Scientist: The target is a cell wall hydrolase from Pseudomonadota, possibly just one domain: MRLRWIATSLLALTLTNPTFAAEQQRQADKAIEKAETLEQKAVEQGSPPNASRSETITKTEVQAVDPAGEAPLDDAITCLARTIYWEAKGQAVDQMEAVANVVMNRLQTDDFPRSVCEVVKQGSETGSCQFSWWCDGRPDSVQEEVPYTQAKEVARRALNGQLKDHTDGALFFHDRNVSPSWAKTFKRTHRAGDFLFYKPRE

The starting binder is a nanobody: QWQLVESGGGLVQAGGSLRLSCTASGFSVSTVYMGWYRQTAGNEREWVAFILTSGSADYADSVKGRFTISRDNAKNTVYLQMNSLKPEDTAVYYCAALDLGNPKNLHWGQGTPVTVSS

Structure prediction before any mutation:
Amino acid sequence: MRLRWIATSLLALTLTNPTFAAEQQRQADKAIEKAETLEQKAVEQGSPPNASRSETITKTEVQAVDPAGEAPLDDAITCLARTIYWEAKGQAVDQMEAVANVVMNRLQTDDFPRSVCEVVKQGSETGSCQFSWWCDGRPDSVQEEVPYTQAKEVARRALNGQLKDHTDGALFFHDRNVSPSWAKTFKRTHRAGDFLFYKPRE
Amino acid sequence: QWQLVESGGGLVQAGGSLRLSCTASGFSVSTVYMGWYRQTAGNEREWVAFILTSGSADYADSVKGRFTISRDNAKNTVYLQMNSLKPEDTAVYYCAALDLGNPKNLHWGQGTPVTVSS
């Protein structure tokens, strides 16, 4: 009589929750779709969009977009948030908001490209951009989660038409340690941290 | 490479007129802000006029009503029509371009001298 003791190790398979990843992707896709609509409204109106409650991007939706900070620059939220992050990295929220104001003001002005992503990429053909992070050859992936979460929240408010324009319609800015020859020509409208903000006098 | 070439400067009597031209290469004048600046010896360049991509123009107070900036997209050229010239308009006039995607610095022409005699 051979009794073999087979130790049955009960492997508790913890089922990963595939619905969490699917829900996060659904939230991101919805945010991107809403952002496209709000972007188009801002362009067509030449002003902040009049978003209904169902058209507004929620905090949960915006934070689901580009959670690793590595997505390509192919949607308005990622393009705007990445720009705010790199331009205002290590700065106060008011500097983040002022950078977002300039991007949105450009979007709403016929002088500039008609999408957020084109606005922030403008000038790359000369290797020197207004939004220098895009053109300077540095990795564009996010390194700091908390500042990027803040940048996405600012981008959400900007695209929703819920961000006050503290820059009074500024289209240009520079660091106070440089002296662009055009700065004396334009009207200075605002200062946020180390940045000075300007628009044409008309 | 962006290049700007001014022409049309010269000697003119007070009350007279000149038209300056600025021909661009390497970009379209319709896609940037174009402008004119002037410089006298020992001074910084002074803004004179801008024309926006929309065609809207703006002028320094000292030249309003006397100078007109215009653009010919087919010739890729910007003009400064200067009327009722005064001796204080004597300067080297520079064409300028502002790259809206890279507004750190203006792009400059070589300049064209204008002398207004009394």

Numbering runs sequentially along each chain, with no antibody scheme. Where does the nanobody sit?

Colleague: The structures and outcomes here are all computed predictions, not assay measurements. The site includes the target's aromatic Phe172, Trp182 and Phe186, met by binder Tyr33 in CDR1, Phe50 in CDR2, and Leu98, Leu100, Pro103 and Leu106 in CDR3. Around them, binder Tyr33 and Thr53 hydrogen-bond to target Asp111, binder Tyr37 hydrogen-bonds to target Thr185, and binder Glu44 forms a salt bridge with target Lys184.

Scientist: How would you sort Leu100Asn in CDR3: stronger binder, weaker binder or no change?

Colleague: A far weaker binder, by prediction. Leu100 lies against target Asp111, Phe112 and Phe172, and its backbone hydrogen-bonds to target Arg106. With asparagine, the nanobody cannot be placed reliably. A small polar amide is probably a poor partner for those phenyl rings. The starting design remains the running best.

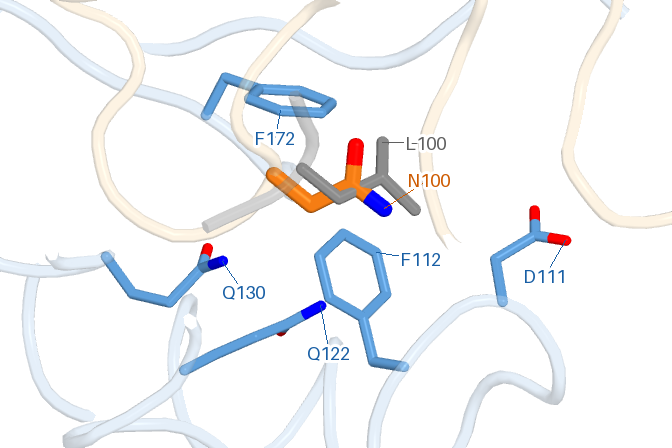
Leu100Asn near target Asp111, Phe112 and Phe172, with the old side chain gray, the new one orange and target residues blue. The close-ups each come from a single predicted structure, whose polar contacts are dashed; the text follows the consensus of the predictions, so the two can differ.

Scientist: Is the variant with Ser54Gly in CDR2, plus Lys104Pro and Asn105Thr in CDR3, predicted to bind more strongly?

Colleague: Yes, it is, and it becomes the running best. Lys104 only grazes the target, whereas Pro104 rests against target Phe172 and Trp182 and makes a backbone hydrogen bond to the latter. Position 54 stays marginal, Thr105 just reaches target Ser128, and binder Leu98, Leu100 and Pro103 lose some packing. Proline's rigid, nonpolar ring plausibly suits the aromatic surface, but the substitutions arrive together, so none can take the credit.

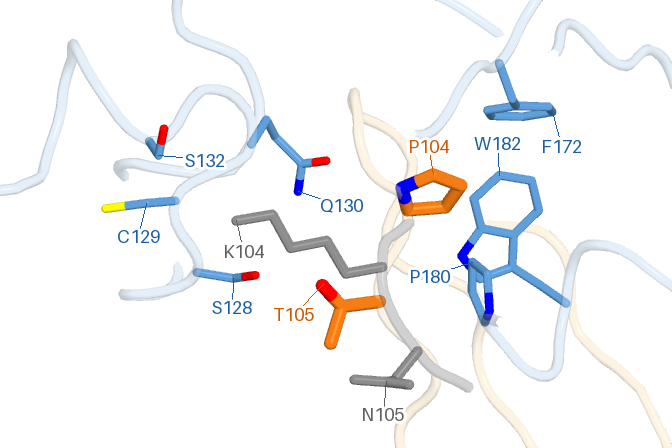
Lys104Pro and Asn105Thr, with target residues including Ser128, Phe172 and Trp182.

Scientist: Quick question: does Asn102Leu in CDR3 improve binding?

Colleague: Yes, predicted binding goes up, and Leu102 is carried forward. In the running best, Asn102 lies against target Phe131 and Phe173, while leucine meets target Arg106 and Phe173. A hydrocarbon side chain probably fits better between that ring and the arginine's aliphatic stem. Elsewhere, binder Thr53 and Gly54 gain hydrogen bonds to target Asp111 and binder Phe27 reaches target Thr126, though Pro104 loses its hydrogen bond.

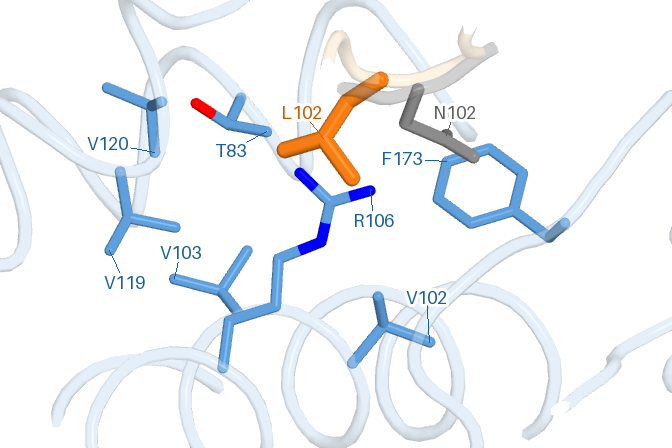
Asn102Leu, with target residues including Val103, Arg106 and Phe173.

Scientist: With Tyr33Val in CDR1 and Gly101Glu in CDR3, is binding tightened or loosened?

Colleague: Greatly loosened, by the look of the prediction, so neither is kept. Tyr33 covers target Phe172 and Phe186, and the Gly101 backbone hydrogen-bonds to target Arg106. The variant has no trustworthy bound arrangement. Valine may be too short, or glutamate may crowd the loop, but their effects cannot be separated.

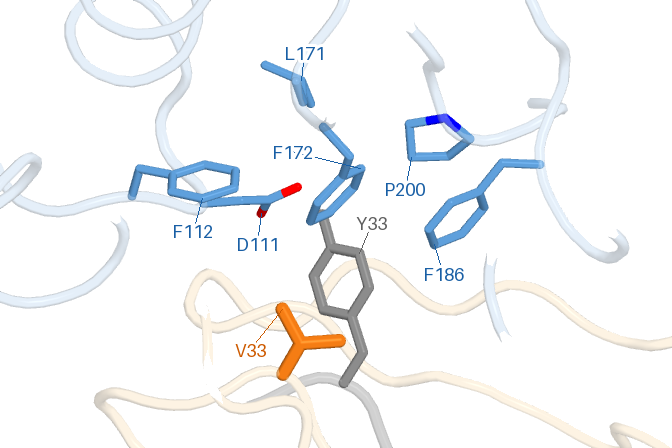
Tyr33Val, with target residues including Asp111, Phe172 and Phe186.

Scientist: Is Thr31Asn in CDR1 likely to make the binder stickier?

Colleague: No, predicted binding is about the same, and the running best stands. Threonine only brushes target Glu125, and asparagine finds no consistent partner, so there seems to be little at stake here.

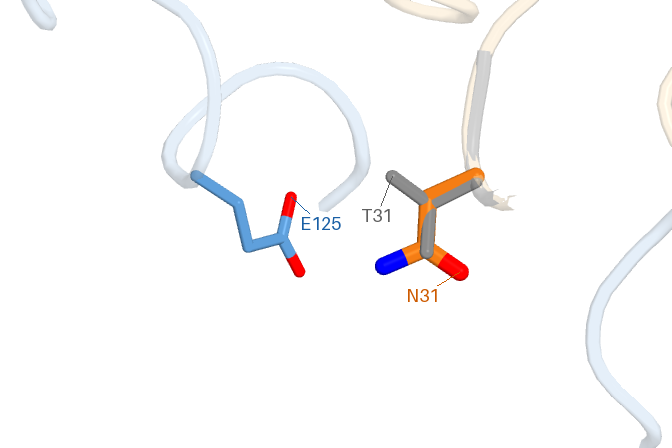
Thr31Asn, with target Glu125.

Scientist: Weaker or stronger: the binder with Tyr33Ile?

Colleague: Much weaker in the model, so tyrosine stays. Isoleucine still touches target Phe172 but misses Phe186, and binder His107 loses target Thr126, although Pro104 regains its hydrogen bond. Being hydrophobic is apparently not enough at position 33. The reach and flat face of the ring probably matter, which also fits the valine variant.

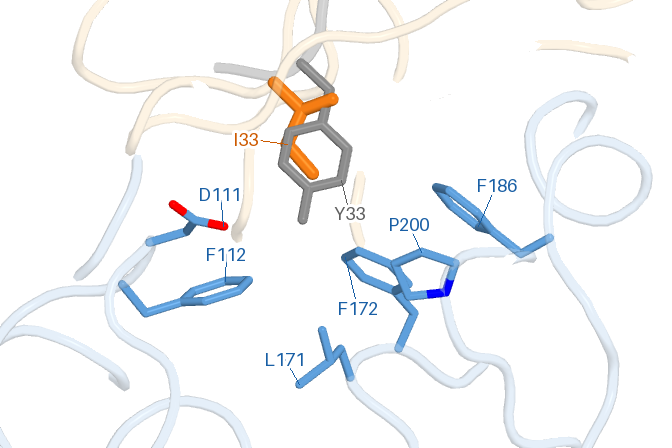
Tyr33Ile, with target residues including Phe172, Phe186 and Pro200.

Scientist: Where does Gly54Arg in CDR2 fall: stronger, weaker or no change?

Colleague: Essentially no predicted change, so glycine stays. Arginine keeps the backbone hydrogen bond to target Asp111 and adds packing and a salt bridge with it. The contacts alone don't explain the lack of gain. Perhaps the cost of desolvating the charges and ordering a long side chain cancels the attraction.

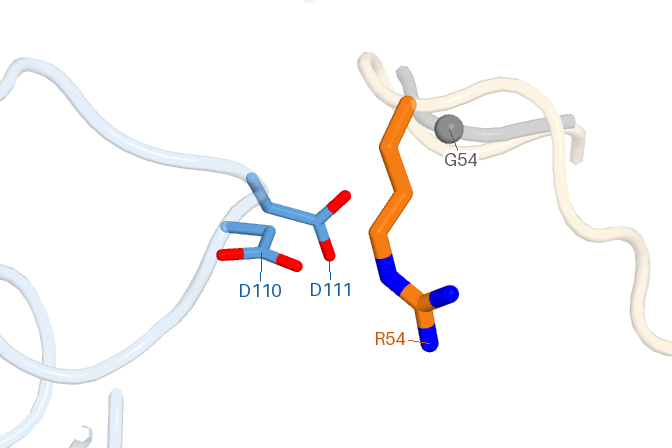
Gly54Arg, with target Asp110 and Asp111.

Scientist: Is the Gly101Pro variant predicted to bind more strongly?

Colleague: No, it is predicted to bind far more weakly and is dropped. Glycine's backbone hydrogen bond to target Arg106 disappears, and proline merely skims that residue and target Gln122, Gly123 and Ser128. Binder Trp2, Phe27 and His107 all lose contact with target Thr126. The loop may need glycine's small size or backbone freedom, which glutamate also lacks.

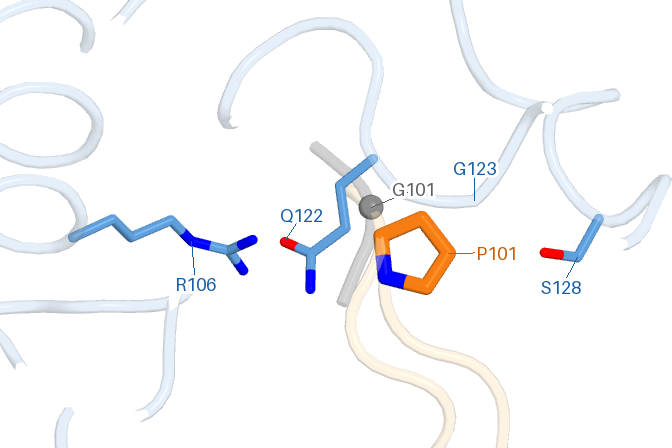
Gly101Pro, with target Arg106, Gln122, Gly123 and Ser128.

Scientist: Do Leu102Asn and Pro104Lys, both returns to starting residues, improve binding?

Colleague: No, modelled binding is far worse, and the running best holds. The nanobody shifts on the target. Position 102 leaves target Arg106 and Phe173 for a hydrogen bond with Ser128, and Lys104 has only glancing contacts where proline sits against target Phe172 and Trp182. The recently gained hydrogen bonds to target Asp111 also go. This agrees with the benefit of Asn102Leu alone, but leaves proline's share uncertain.

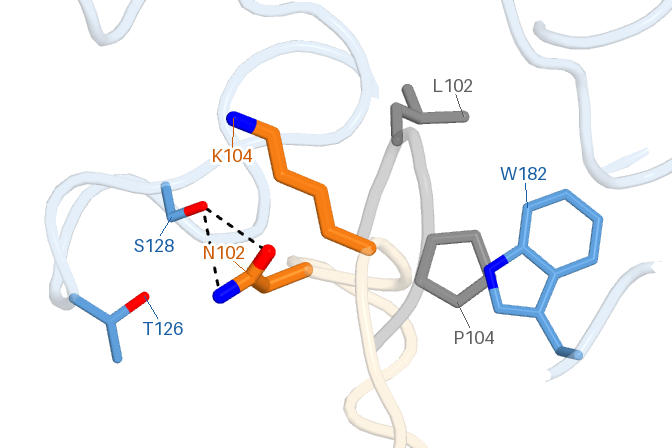
Leu102Asn and Pro104Lys, with the old binder laid onto the new pose beside target Thr126, Ser128 and Trp182.

Scientist: Do Tyr33Leu, Asp58Glu and Leu102Asn together tighten or loosen binding?

Colleague: They loosen it sharply in the prediction, and none is kept. In the running best, Tyr33 meets target Phe172 and Phe186, Asp58 in CDR2 forms a salt bridge with target Arg201, and Leu102 meets target Arg106 and Phe173. The variant's placement is too uncertain to read contacts from. Earlier single substitutions make positions 33 and 102 the likely causes, while the effect of Glu58 is unknown.

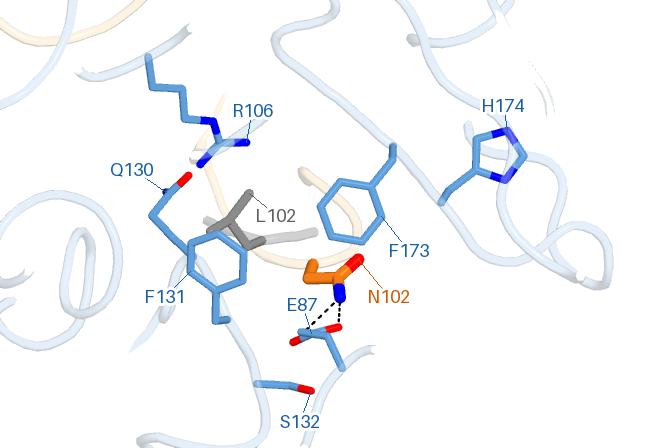
Leu102Asn, with target residues including Arg106, Phe131 and Phe173.

Scientist: Is Leu106Val in CDR3 likely to make it stickier?

Colleague: No, it is expected to be less sticky, so leucine stays. Leu106 spans Ser181 and Trp182 on a target helix, whereas valine reaches only Trp182. Binder Thr53 and Gly54 also lose hydrogen bonds to target Asp111. Leucine's extra length may help seat the whole nanobody.

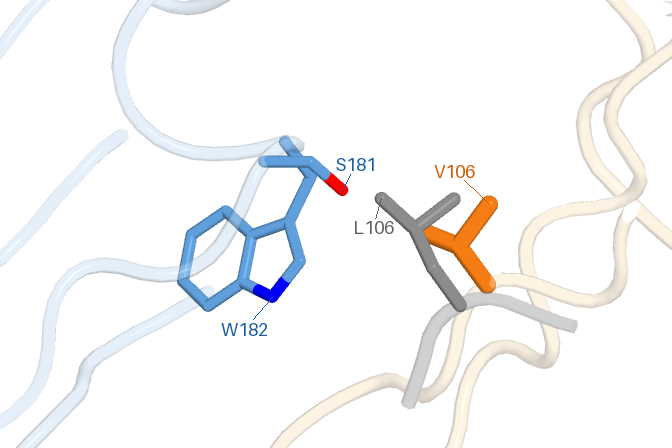
Leu106Val, with target Ser181 and Trp182.

Scientist: Weaker or stronger with Leu98Ile, also in CDR3?

Colleague: Weaker, as computed, and it is not kept. Both isomers contact target Trp182 and Phe186, so the local partners don't explain it. Binder Phe27 and His107 lose target Thr126, hinting that branching nearer the backbone nudges the surrounding loops.

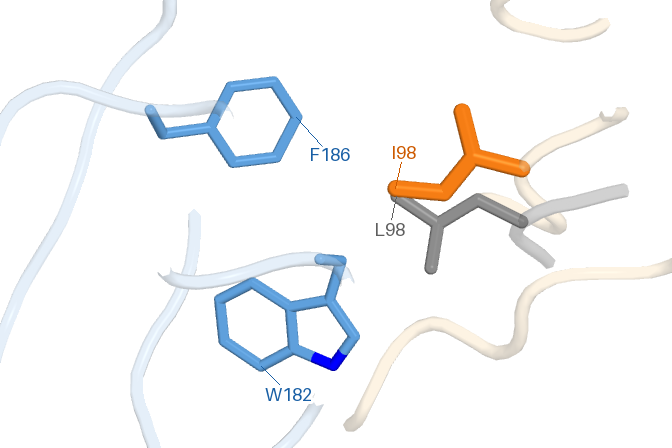
Leu98Ile, with target Trp182 and Phe186.

Scientist: How would you sort Leu52Ile in CDR2 with Leu102Ile: stronger, weaker or no change?

Colleague: Far weaker, by prediction, so the running best is unchanged. Either residue at 52 hardly reaches target Asp111. Ile102 keeps target Arg106 and Phe173 and adds Glu87, but binder Phe27 and His107 lose target Thr126, and binder Asp99 loses target Gly123. Side-chain shape may again disturb the fit, though neither substitution is isolated.

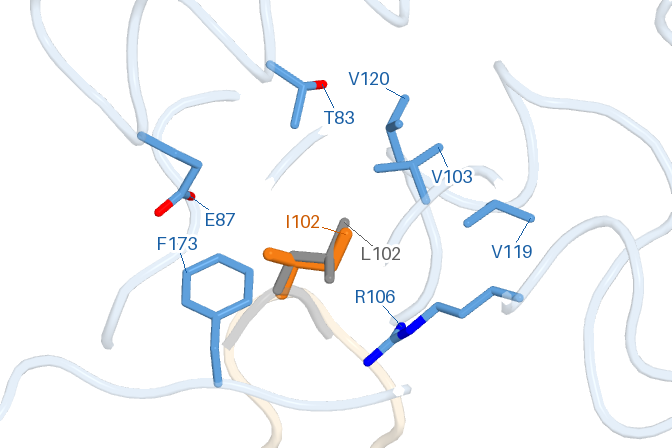
Leu102Ile, with target residues including Glu87, Arg106 and Phe173.

Scientist: Is the variant with Leu52Lys and Pro103Ser predicted to bind more strongly?

Colleague: Yes, it is, and it becomes the running best. Lys52 settles against target Asp111 and Pro200, where leucine makes little contact. Ser103 lies against target Phe173 and hydrogen-bonds to its backbone, whereas proline only brushes that residue. Binder Leu102 gains contact with target Val103 and a backbone-to-backbone hydrogen bond with Phe173, and Pro104 regains its bond to target Trp182. Removing proline may let CDR3 pair with the target strand, and lysine may suit the acidic neighbourhood, but their shares are unresolved.

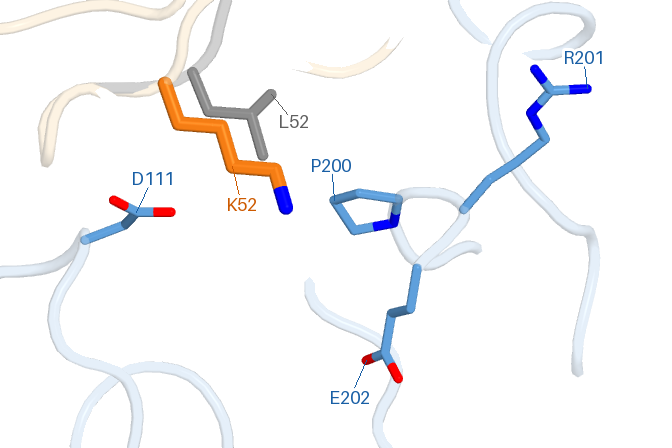
Leu52Lys, with target Asp111, Pro200, Arg201 and Glu202.

Scientist: Quick question: does Tyr59Asp in CDR2 with Leu102Tyr improve binding?

Colleague: No, predicted binding is worse, and both are dropped. Position 59 has no consistent target contact either way. Tyr102 reaches target Thr83, Glu87, Val120, Ser132 and Trp133 and makes new hydrogen bonds, but gives up leucine's packing and its backbone pairing with target Phe173. Binder Thr53 and Gly54 also lose hydrogen bonds to target Asp111. The larger ring may displace the loop, although an indirect effect of Asp59 cannot be excluded.

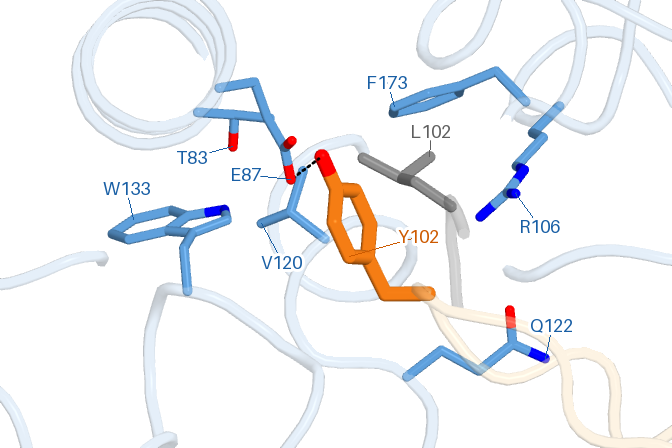
Leu102Tyr, with target residues including Glu87, Arg106, Trp133 and Phe173.

Scientist: Which design is best overall?

Colleague: The one carrying Leu52Lys, Ser54Gly, Asn102Leu, Pro103Ser, Lys104Pro and Asn105Thr. It is predicted to bind far better than the start, with a confidently modelled interface. Its sequence is: QWQLVESGGGLVQAGGSLRLSCTASGFSVSTVYMGWYRQTAGNEREWVAFIKTGGSADYADSVKGRFTISRDNAKNTVYLQMNSLKPEDTAVYYCAALDLGLSPTLHWGQGTPVTVSS

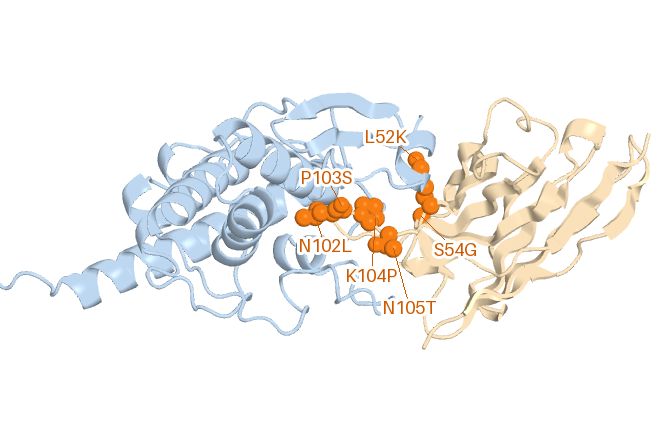
The whole final complex, with the target pale blue, the binder pale orange and side chains that differ from the start as orange spheres.

Scientist: So what does this target want from a binder?

Colleague: The predictions favor closely fitted nonpolar cover for its aromatic residues. That means binder Tyr33 across target Phe172 and Phe186, and binder leucines at 98, 100, 102 and 106, which between them meet target Phe112, Phe172, Phe173, Trp182 and Phe186. They also favor glycine at binder position 101, its backbone bonded to target Arg106. Each of these has support from a single substitution.

Binder Lys52 beside target Asp111, Ser103 on the target's Phe173 strand and Pro104 against target Trp182 are favored too, but only as parts of combinations. Binder positions 31 and 54 seem more tolerant.

The predictions argue against replacing the ring at 33 with an aliphatic side chain, putting asparagine at 100 or 102, stiffening 101, or trading the interface leucines for valine or isoleucine. An added salt bridge or a bulkier side chain with new partners does not by itself promise stronger predicted binding.